How does a binder grip a surface where acidic side chains are interspersed with small hydrophobic patches? Charges that lose their water need partners, while nonpolar patches need a close fit. That is the problem a nanobody faces at this site on a Rho termination factor domain-containing protein from Staphylococcus. All structures and binding effects described here are computed, not measured.

Target sequence: MKLYEVVERFKDGQDDNYLYEVGALYPRPDYKPSEARIKELETDNNRRNIVAIVEVDLTTYKVAELKDIAEQYDVEVDSSMKKAELIKAIEGVA

Starting nanobody: QVQLQESGGGLVQPGGSLRLSCAASGFTLSDYKMYWVRQAPEKGLEWVSTINKDGSTTYYKDSVKGRFTVSRDNAKNTLYLQMNSLKPEDAAQYYCAKGGPLEYILRGDSDSRGQGTQVTVSS

Structure prediction before any mutation:
Amino acid sequence: MKLYEVVERFKDGQDDNYLYEVGALYPRPDYKPSEARIKELETDNNRRNIVAIVEVDLTTYKVAELKDIAEQYDVEVDSSMKKAELIKAIEGVA
Amino acid sequence: QVQLQESGGGLVQPGGSLRLSCAASGFTLSDYKMYWVRQAPEKGLEWVSTINKDGSTTYYKDSVKGRFTVSRDNAKNTLYLQMNSLKPEDAAQYYCAKGGPLEYILRGDSDSRGQGTQVTVSS
């Protein structure tokens, strides 16, 4: 599953009004949005004509940043993991 | 050594245009999505625009959509921001930033941005 960065602050009415600040990751840990919701937030083809989320490219993140994300999403990380393995593990549970 | 150098800022009247450039060295620009962020006096950093690795997808803060255009020339290792119809609220120090967590960039503790270029809009 892909991760997204929040670029416009919003409360997610489909997730109990969970507040997403700019810079946060979408979806939050343990939440599985529909594909339709993702497209609504990712495009300006919505009622507000506002893009709220943008796809993250984890290949450009530092290993320390990836480990931080893995911890947030309760992904098991082991010290022998290479960067590509860490990215795959994160995308497998997000 | 990774470096980003912004240029092209200046003083313009409302309704005017500026074209900002961001020259990258020490890394290959085409490997990264890139951001433009800005900081007005006594305010925090504010996201302005994102452009993906090959420039095919661009995103803008709502208040600049239709007025600003982000672009990249990967062969020249350079990022651009064309700013049209400038308003007083656009006055800020503008920075380009190498794609990493946006949260880190916005809180100012990333080493992935340049020193910025000043845009001043006279009223």

Residues are numbered sequentially along each chain, not by an antibody scheme. In the starting model, the nanobody's three binding loops, CDR1 to CDR3, and part of its framework meet the target. Each mutant is compared with the baseline, the best design so far, and its substitutions are kept only if it improves on that design.

Does the P101F, Y104A mutant show enhanced affinity over the starting baseline?

Prediction: No, greatly diminished. In the binder's CDR3, Pro101 rests against target Tyr61 and Glu65, while Tyr104 lies on target Glu65 and hydrogen-bonds to Asp68. With one side chain enlarged and the other cut back, no reliable binding arrangement emerges. This pairing cannot separate their effects.

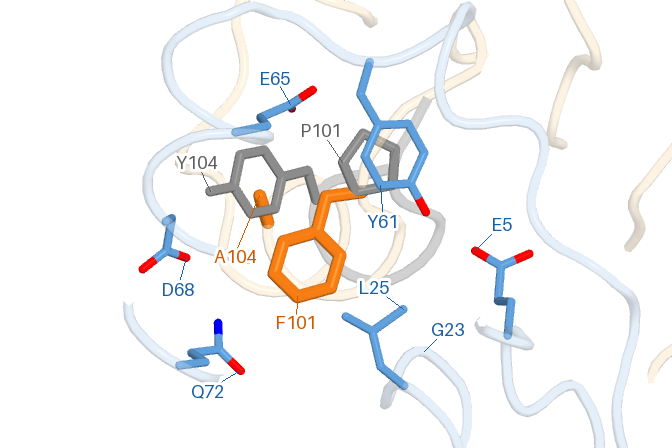
P101F and Y104A near target Tyr61, Glu65 and Asp68, with old side chains in gray, new ones in orange and target residues in blue. Only one of the repeated predictions is pictured each time, with dashes for its possible hydrogen bonds; the text follows the consensus of the predictions, so the two can differ.

Briefly: what do K53D and G99S do to binding?

Prediction: They impair it. Lys53 in the binder's CDR2 forms a salt bridge with target Asp57, whereas aspartate finds no stable partner. In CDR3, Gly99 makes a backbone hydrogen bond to target Thr60, which serine only grazes. Binder Lys33 also loses its hydrogen bond to the target's Glu55 backbone. Charge repulsion is plausible, but either substitution could be responsible.

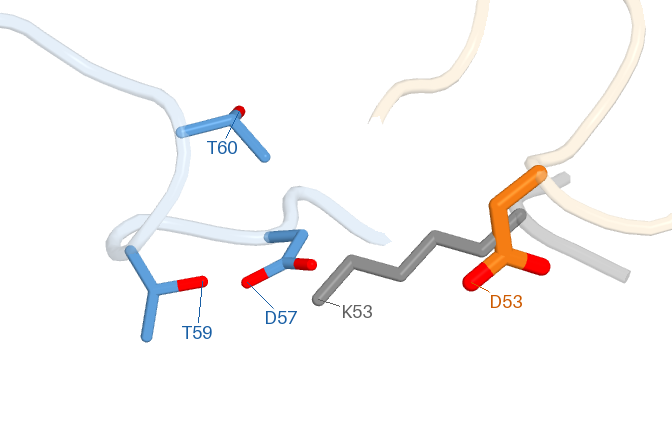
K53D beside target Asp57, Thr59 and Thr60.

Can I order G100R without worrying about losing binding?

Prediction: Yes, binding should hold steady. Binder Gly100 in CDR3 hardly meets the target. Arginine adds a salt bridge to target Glu65 and a hydrogen bond to the Thr60 backbone, but lies against the target's positive Lys62. Other contacts disappear, including binder Lys53's salt bridge. Gains and losses seem to cancel, and the baseline keeps glycine.

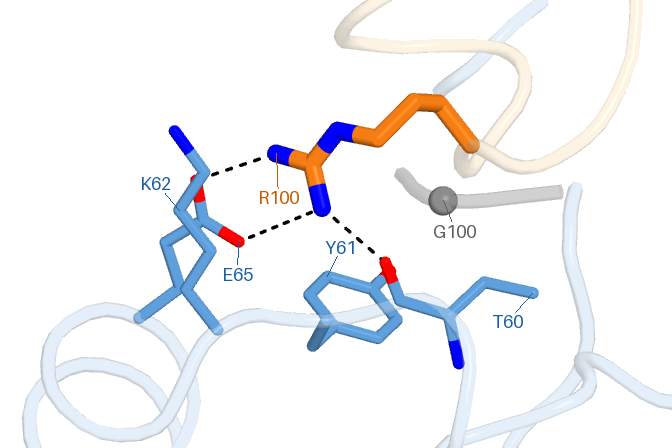
G100R among target Thr60, Tyr61, Lys62 and Glu65.

Does E103Y show enhanced affinity over the baseline?

Prediction: No, diminished. Glu103 in the binder's CDR3 sits against target Gly23, and so does the tyrosine replacing it. The contacts do not explain the decline.

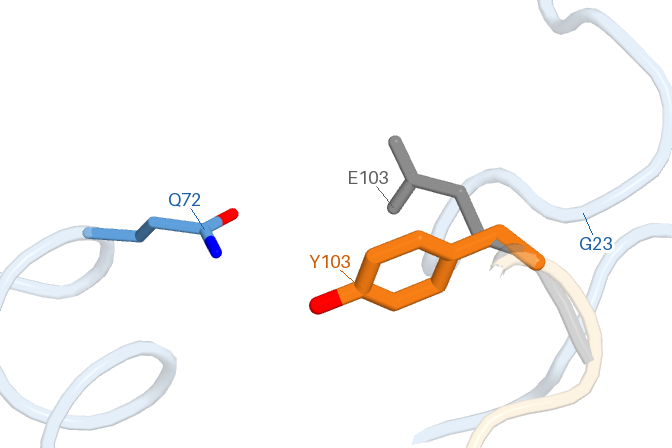
E103Y with target Gly23 and Gln72.

Briefly: P101L and binding?

Prediction: It impairs it severely. Binder Pro101 fits against target Tyr61 and Glu65, but the leucine mutant cannot be placed with confidence. Proline restricts the backbone, so replacing it may unsettle this version of the loop.

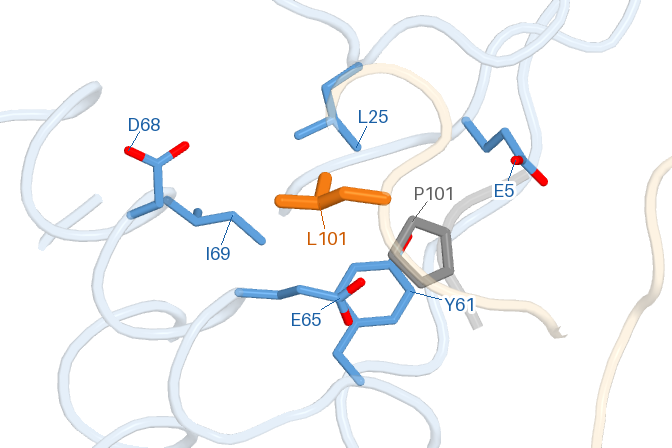
P101L near target Leu25, Tyr61 and Glu65.

Can I order E103A without risking binding?

Prediction: No, binding likely drops. Alanine removes the charge and most of the side chain of binder Glu103, which lies against target Gly23. The modelled complex becomes uncertain. Removing the acid is apparently not enough to help, even near an acidic surface.

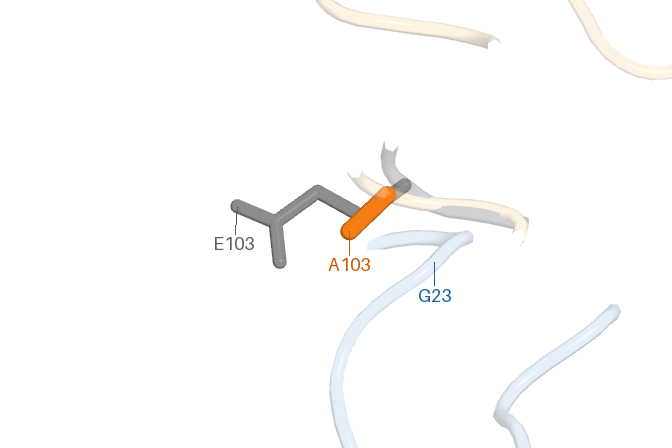
E103A beside target Gly23.

Does the T50N, D111G mutant bind more tightly than the baseline?

Prediction: No, far more weakly. Binder Thr50 in CDR2 only brushes target Val54, while Asp111 in CDR3 forms a salt bridge with target Lys62. The mutant has no dependable docking position. Losing the charge pair could matter, as could placing an amide beside valine, but neither is tested alone.

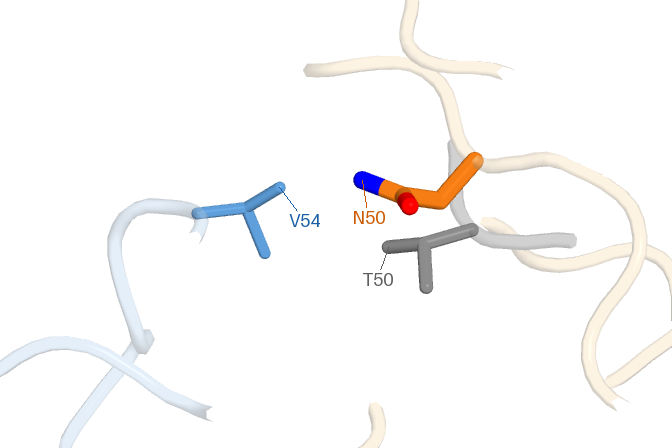
T50N beside target Val54.

Briefly: how do P101L and E103L together affect binding?

Prediction: They improve it, and both enter the baseline. Binder Leu101 keeps proline's contacts with target Tyr61 and Glu65, reaches Leu25 and adds a backbone hydrogen bond to Glu65. Binder Leu103 still covers target Gly23. Elsewhere, binder Lys53 gains a hydrogen bond to target Thr59, and binder Asp109 replaces Asp111 as the partner of target Lys62. Binder Lys33 trades its bond to the target's Glu55 backbone for contact with Thr60.

Wider hydrophobic coverage may explain the gain. Yet P101L alone is predicted to be very harmful, so its effect appears to depend on the residue at binder position 103.

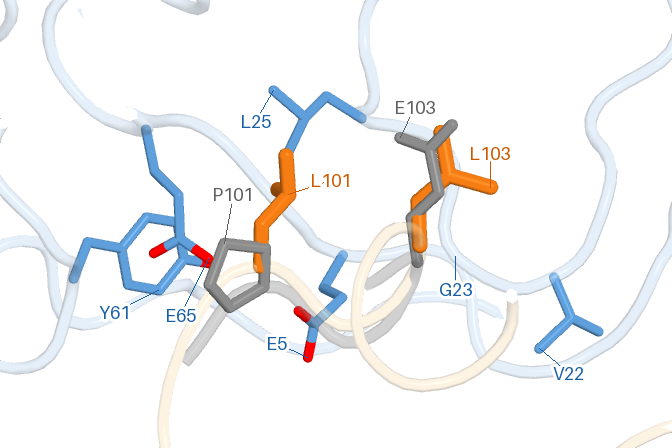
P101L and E103L near target Gly23, Leu25, Tyr61 and Glu65.

Can I order G100N and expect to keep binding?

Prediction: No, binding likely drops sharply. Binder Gly100 now skims target Glu5, Thr60, Tyr61 and Glu65. With asparagine, no convincing complex forms, perhaps because this loop needs glycine's small size or backbone freedom.

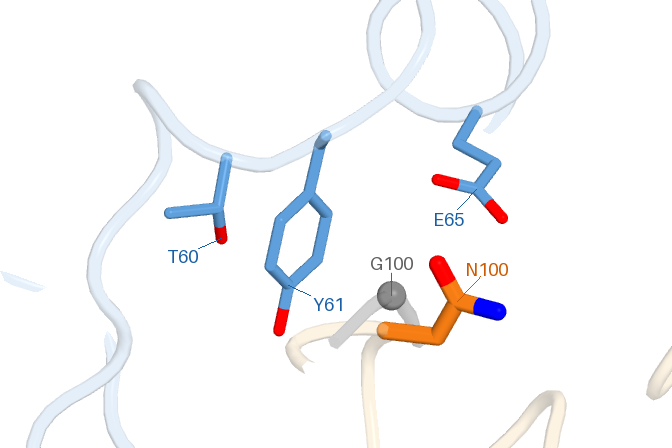
G100N near target Thr60, Tyr61 and Glu65.

Does G100L show enhanced affinity over the baseline?

Prediction: No, greatly diminished. A nonpolar replacement for binder Gly100 also leaves the placement unresolved. Size alone is an incomplete explanation, since the earlier baseline tolerates arginine, whose long reach and salt bridge may offset the cost of losing glycine.

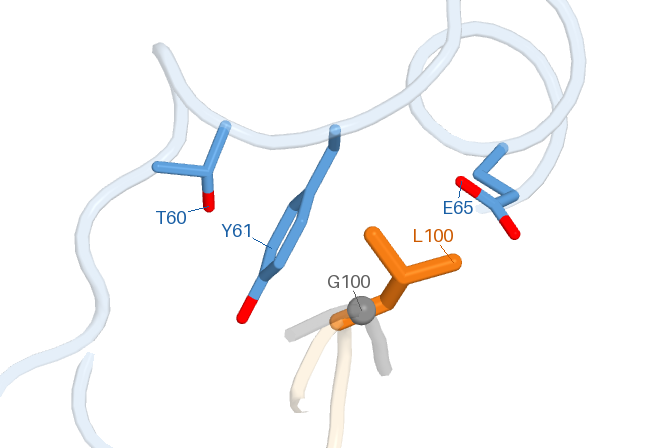
G100L near target Thr60, Tyr61 and Glu65.

Briefly: G99V and binding?

Prediction: It impairs it greatly. Binder Gly99 makes only glancing contact with target Thr60 in this baseline, yet the valine mutant has no trustworthy fit. A branched side chain may crowd the site or distort CDR3.

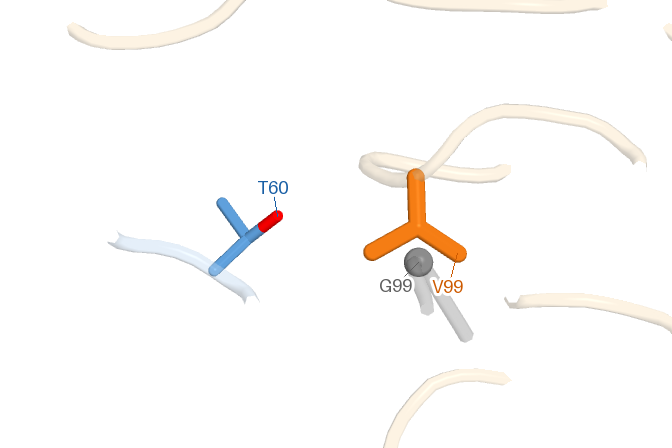
G99V beside target Thr60.

Can I order Y104A by itself without losing binding?

Prediction: No, binding likely falls steeply. Alanine removes both the binder ring that lies on target Glu65 and the hydroxyl available to bond with Asp68, and the model no longer settles on a complex. Tested alone, this substitution suggests that Tyr104 is an anchor.

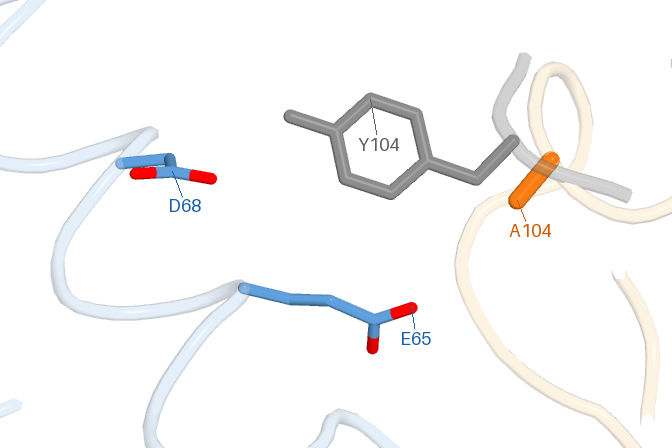
Y104A with target Glu65 and Asp68.

Does K33R show enhanced affinity over the baseline?

Prediction: Yes, enhanced, and it is carried forward. Lys33 in the binder's CDR1 forms a salt bridge with target Glu5 and touches Thr60. Arginine does both and restores the hydrogen bond to the target's Glu55 backbone. Its broad guanidinium group probably helps it serve an acid and a backbone carbonyl at once.

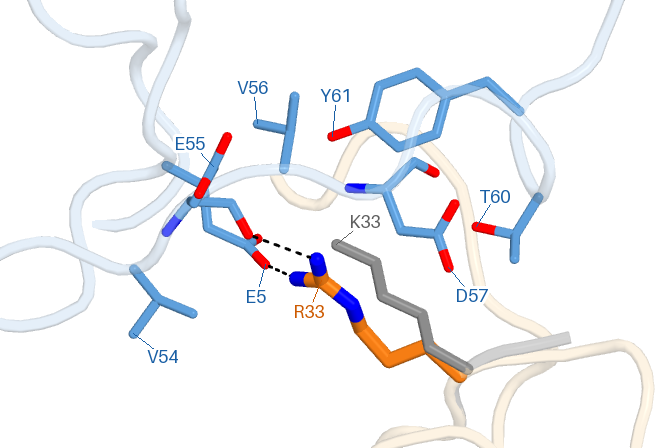
K33R among target Glu5, Glu55 and Thr60.

Briefly: L102G and binding?

Prediction: It impairs it severely. Leu102 in the binder's CDR3 nestles against target Glu5 and Gly23. Glycine removes that packing surface and adds flexibility, either of which could explain why the mutant cannot be docked reliably.

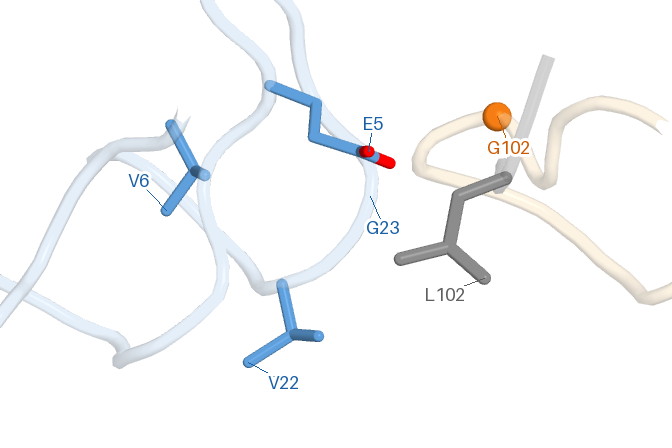
L102G, superimposed on the baseline's pose, near target Glu5, Val22 and Gly23.

Can I order L102N without worrying about losing binding?

Prediction: No, binding likely drops a long way. Asparagine is nearer leucine's size but polar, and it too yields no credible complex. Both results suggest that binder position 102 needs nonpolar bulk against target Glu5 and Gly23.

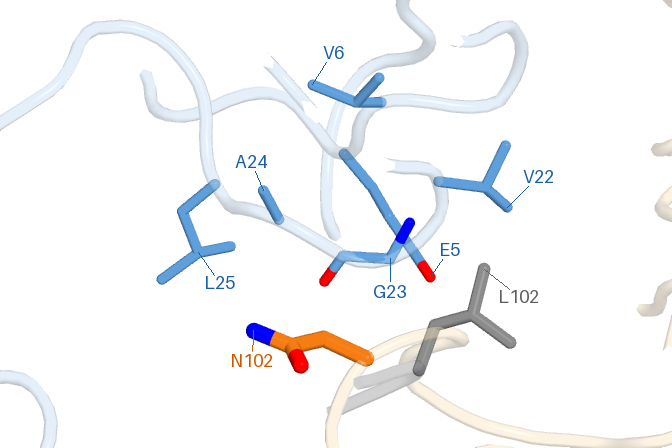
L102N near target Glu5, Val22, Gly23 and Leu25.

Does Y59D bind more tightly than the baseline?

Prediction: No, far more weakly. Tyr59 in the binder's CDR2 covers target Val51 and Val54, while the aspartate mutant has no well-defined position on the target. A short, charged side chain is probably a poor match for this hydrophobic patch.

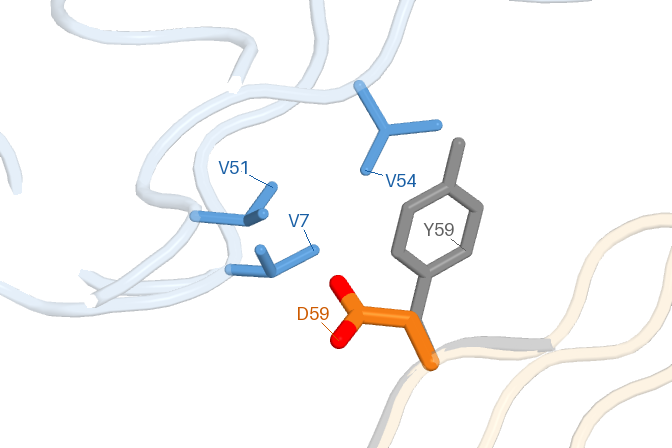
Y59D, superimposed on the baseline's pose, near target Val7, Val51 and Val54.

Briefly: K53S and binding?

Prediction: It impairs it greatly. Binder Lys53 pairs with target Asp57 and hydrogen-bonds to Thr59, whereas serine scarcely reaches Asp57. Farther away, binder Leu101 loses its backbone bond to target Glu65, and binder Asp109 its salt bridge to target Lys62. Lysine's length and charge seem to steady the wider interface, consistent with the earlier mutant containing K53D.

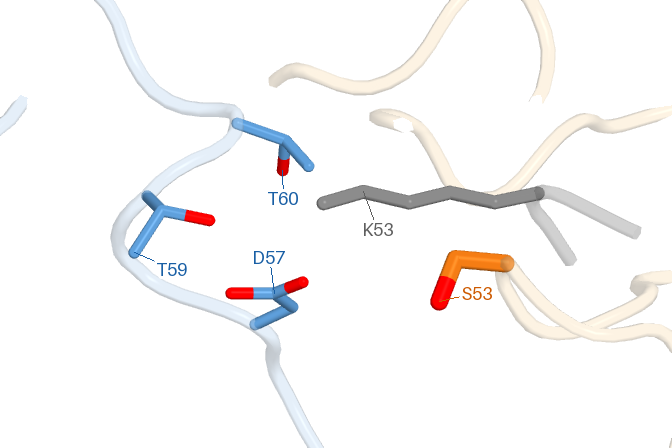
K53S beside target Asp57, Thr59 and Thr60.

Can I order L101M and expect to keep binding?

Prediction: Yes, binding should improve, and methionine joins the baseline. Like leucine, binder Met101 contacts target Leu25, Tyr61 and Glu65 and makes the backbone hydrogen bond to Glu65. Binder Tyr35 loses its packing against target Glu5 but still hydrogen-bonds to it. The contacts do not account for the gain, though an unbranched, flexible chain may fit more comfortably.

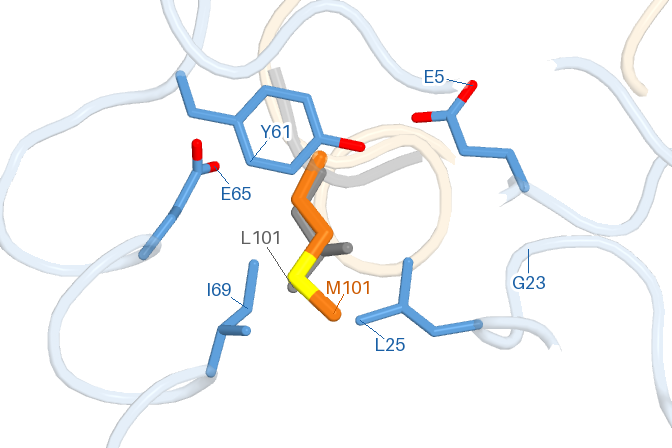
L101M near target Leu25, Tyr61, Glu65 and Ile69.

The best design overall carries K33R, P101M and E103L relative to the start. It is predicted to bind far better than the starting nanobody, and its interface is modelled with confidence.

Final sequence: QVQLQESGGGLVQPGGSLRLSCAASGFTLSDYRMYWVRQAPEKGLEWVSTINKDGSTTYYKDSVKGRFTVSRDNAKNTLYLQMNSLKPEDAAQYYCAKGGMLLYILRGDSDSRGQGTQVTVSS

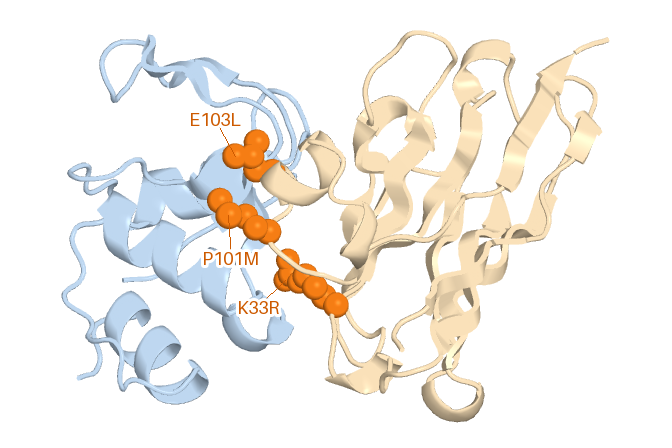
The whole final complex, with the target in pale blue, the binder in pale orange and the K33R, P101M and E103L side chains as orange spheres.

What does this target want from a binder? The predictions favor long, positive side chains facing its acids: binder Arg33 at target Glu5 and the Glu55 backbone, and binder Lys53 at target Asp57. They also favor keeping the binder's aromatic rings, with Tyr59 over target Val51 and Val54, and Tyr104 at target Glu65 and Asp68. Binder Trp47, Lys65 and Leu106 meet target Val7, Asp44 and Val22, respectively, though their importance is untested.

In the binder's CDR3, the favored pattern is Gly99 and Gly100 followed by a hydrophobic stretch. Met101 reaches target Leu25 and Tyr61, while Leu102 and Leu103 lie against target Gly23. Binder positions 101 and 103 are best chosen together, since leucine at 101 fares poorly with Glu103 and well with Leu103.

The predictions argue against shortening binder Lys53 or Tyr104, putting an acid at position 59, or making position 102 tiny or polar. They also counsel caution with the two glycines: arginine at 100 is merely tolerated in the starting design, and every other mutant that replaces either is expected to bind less well.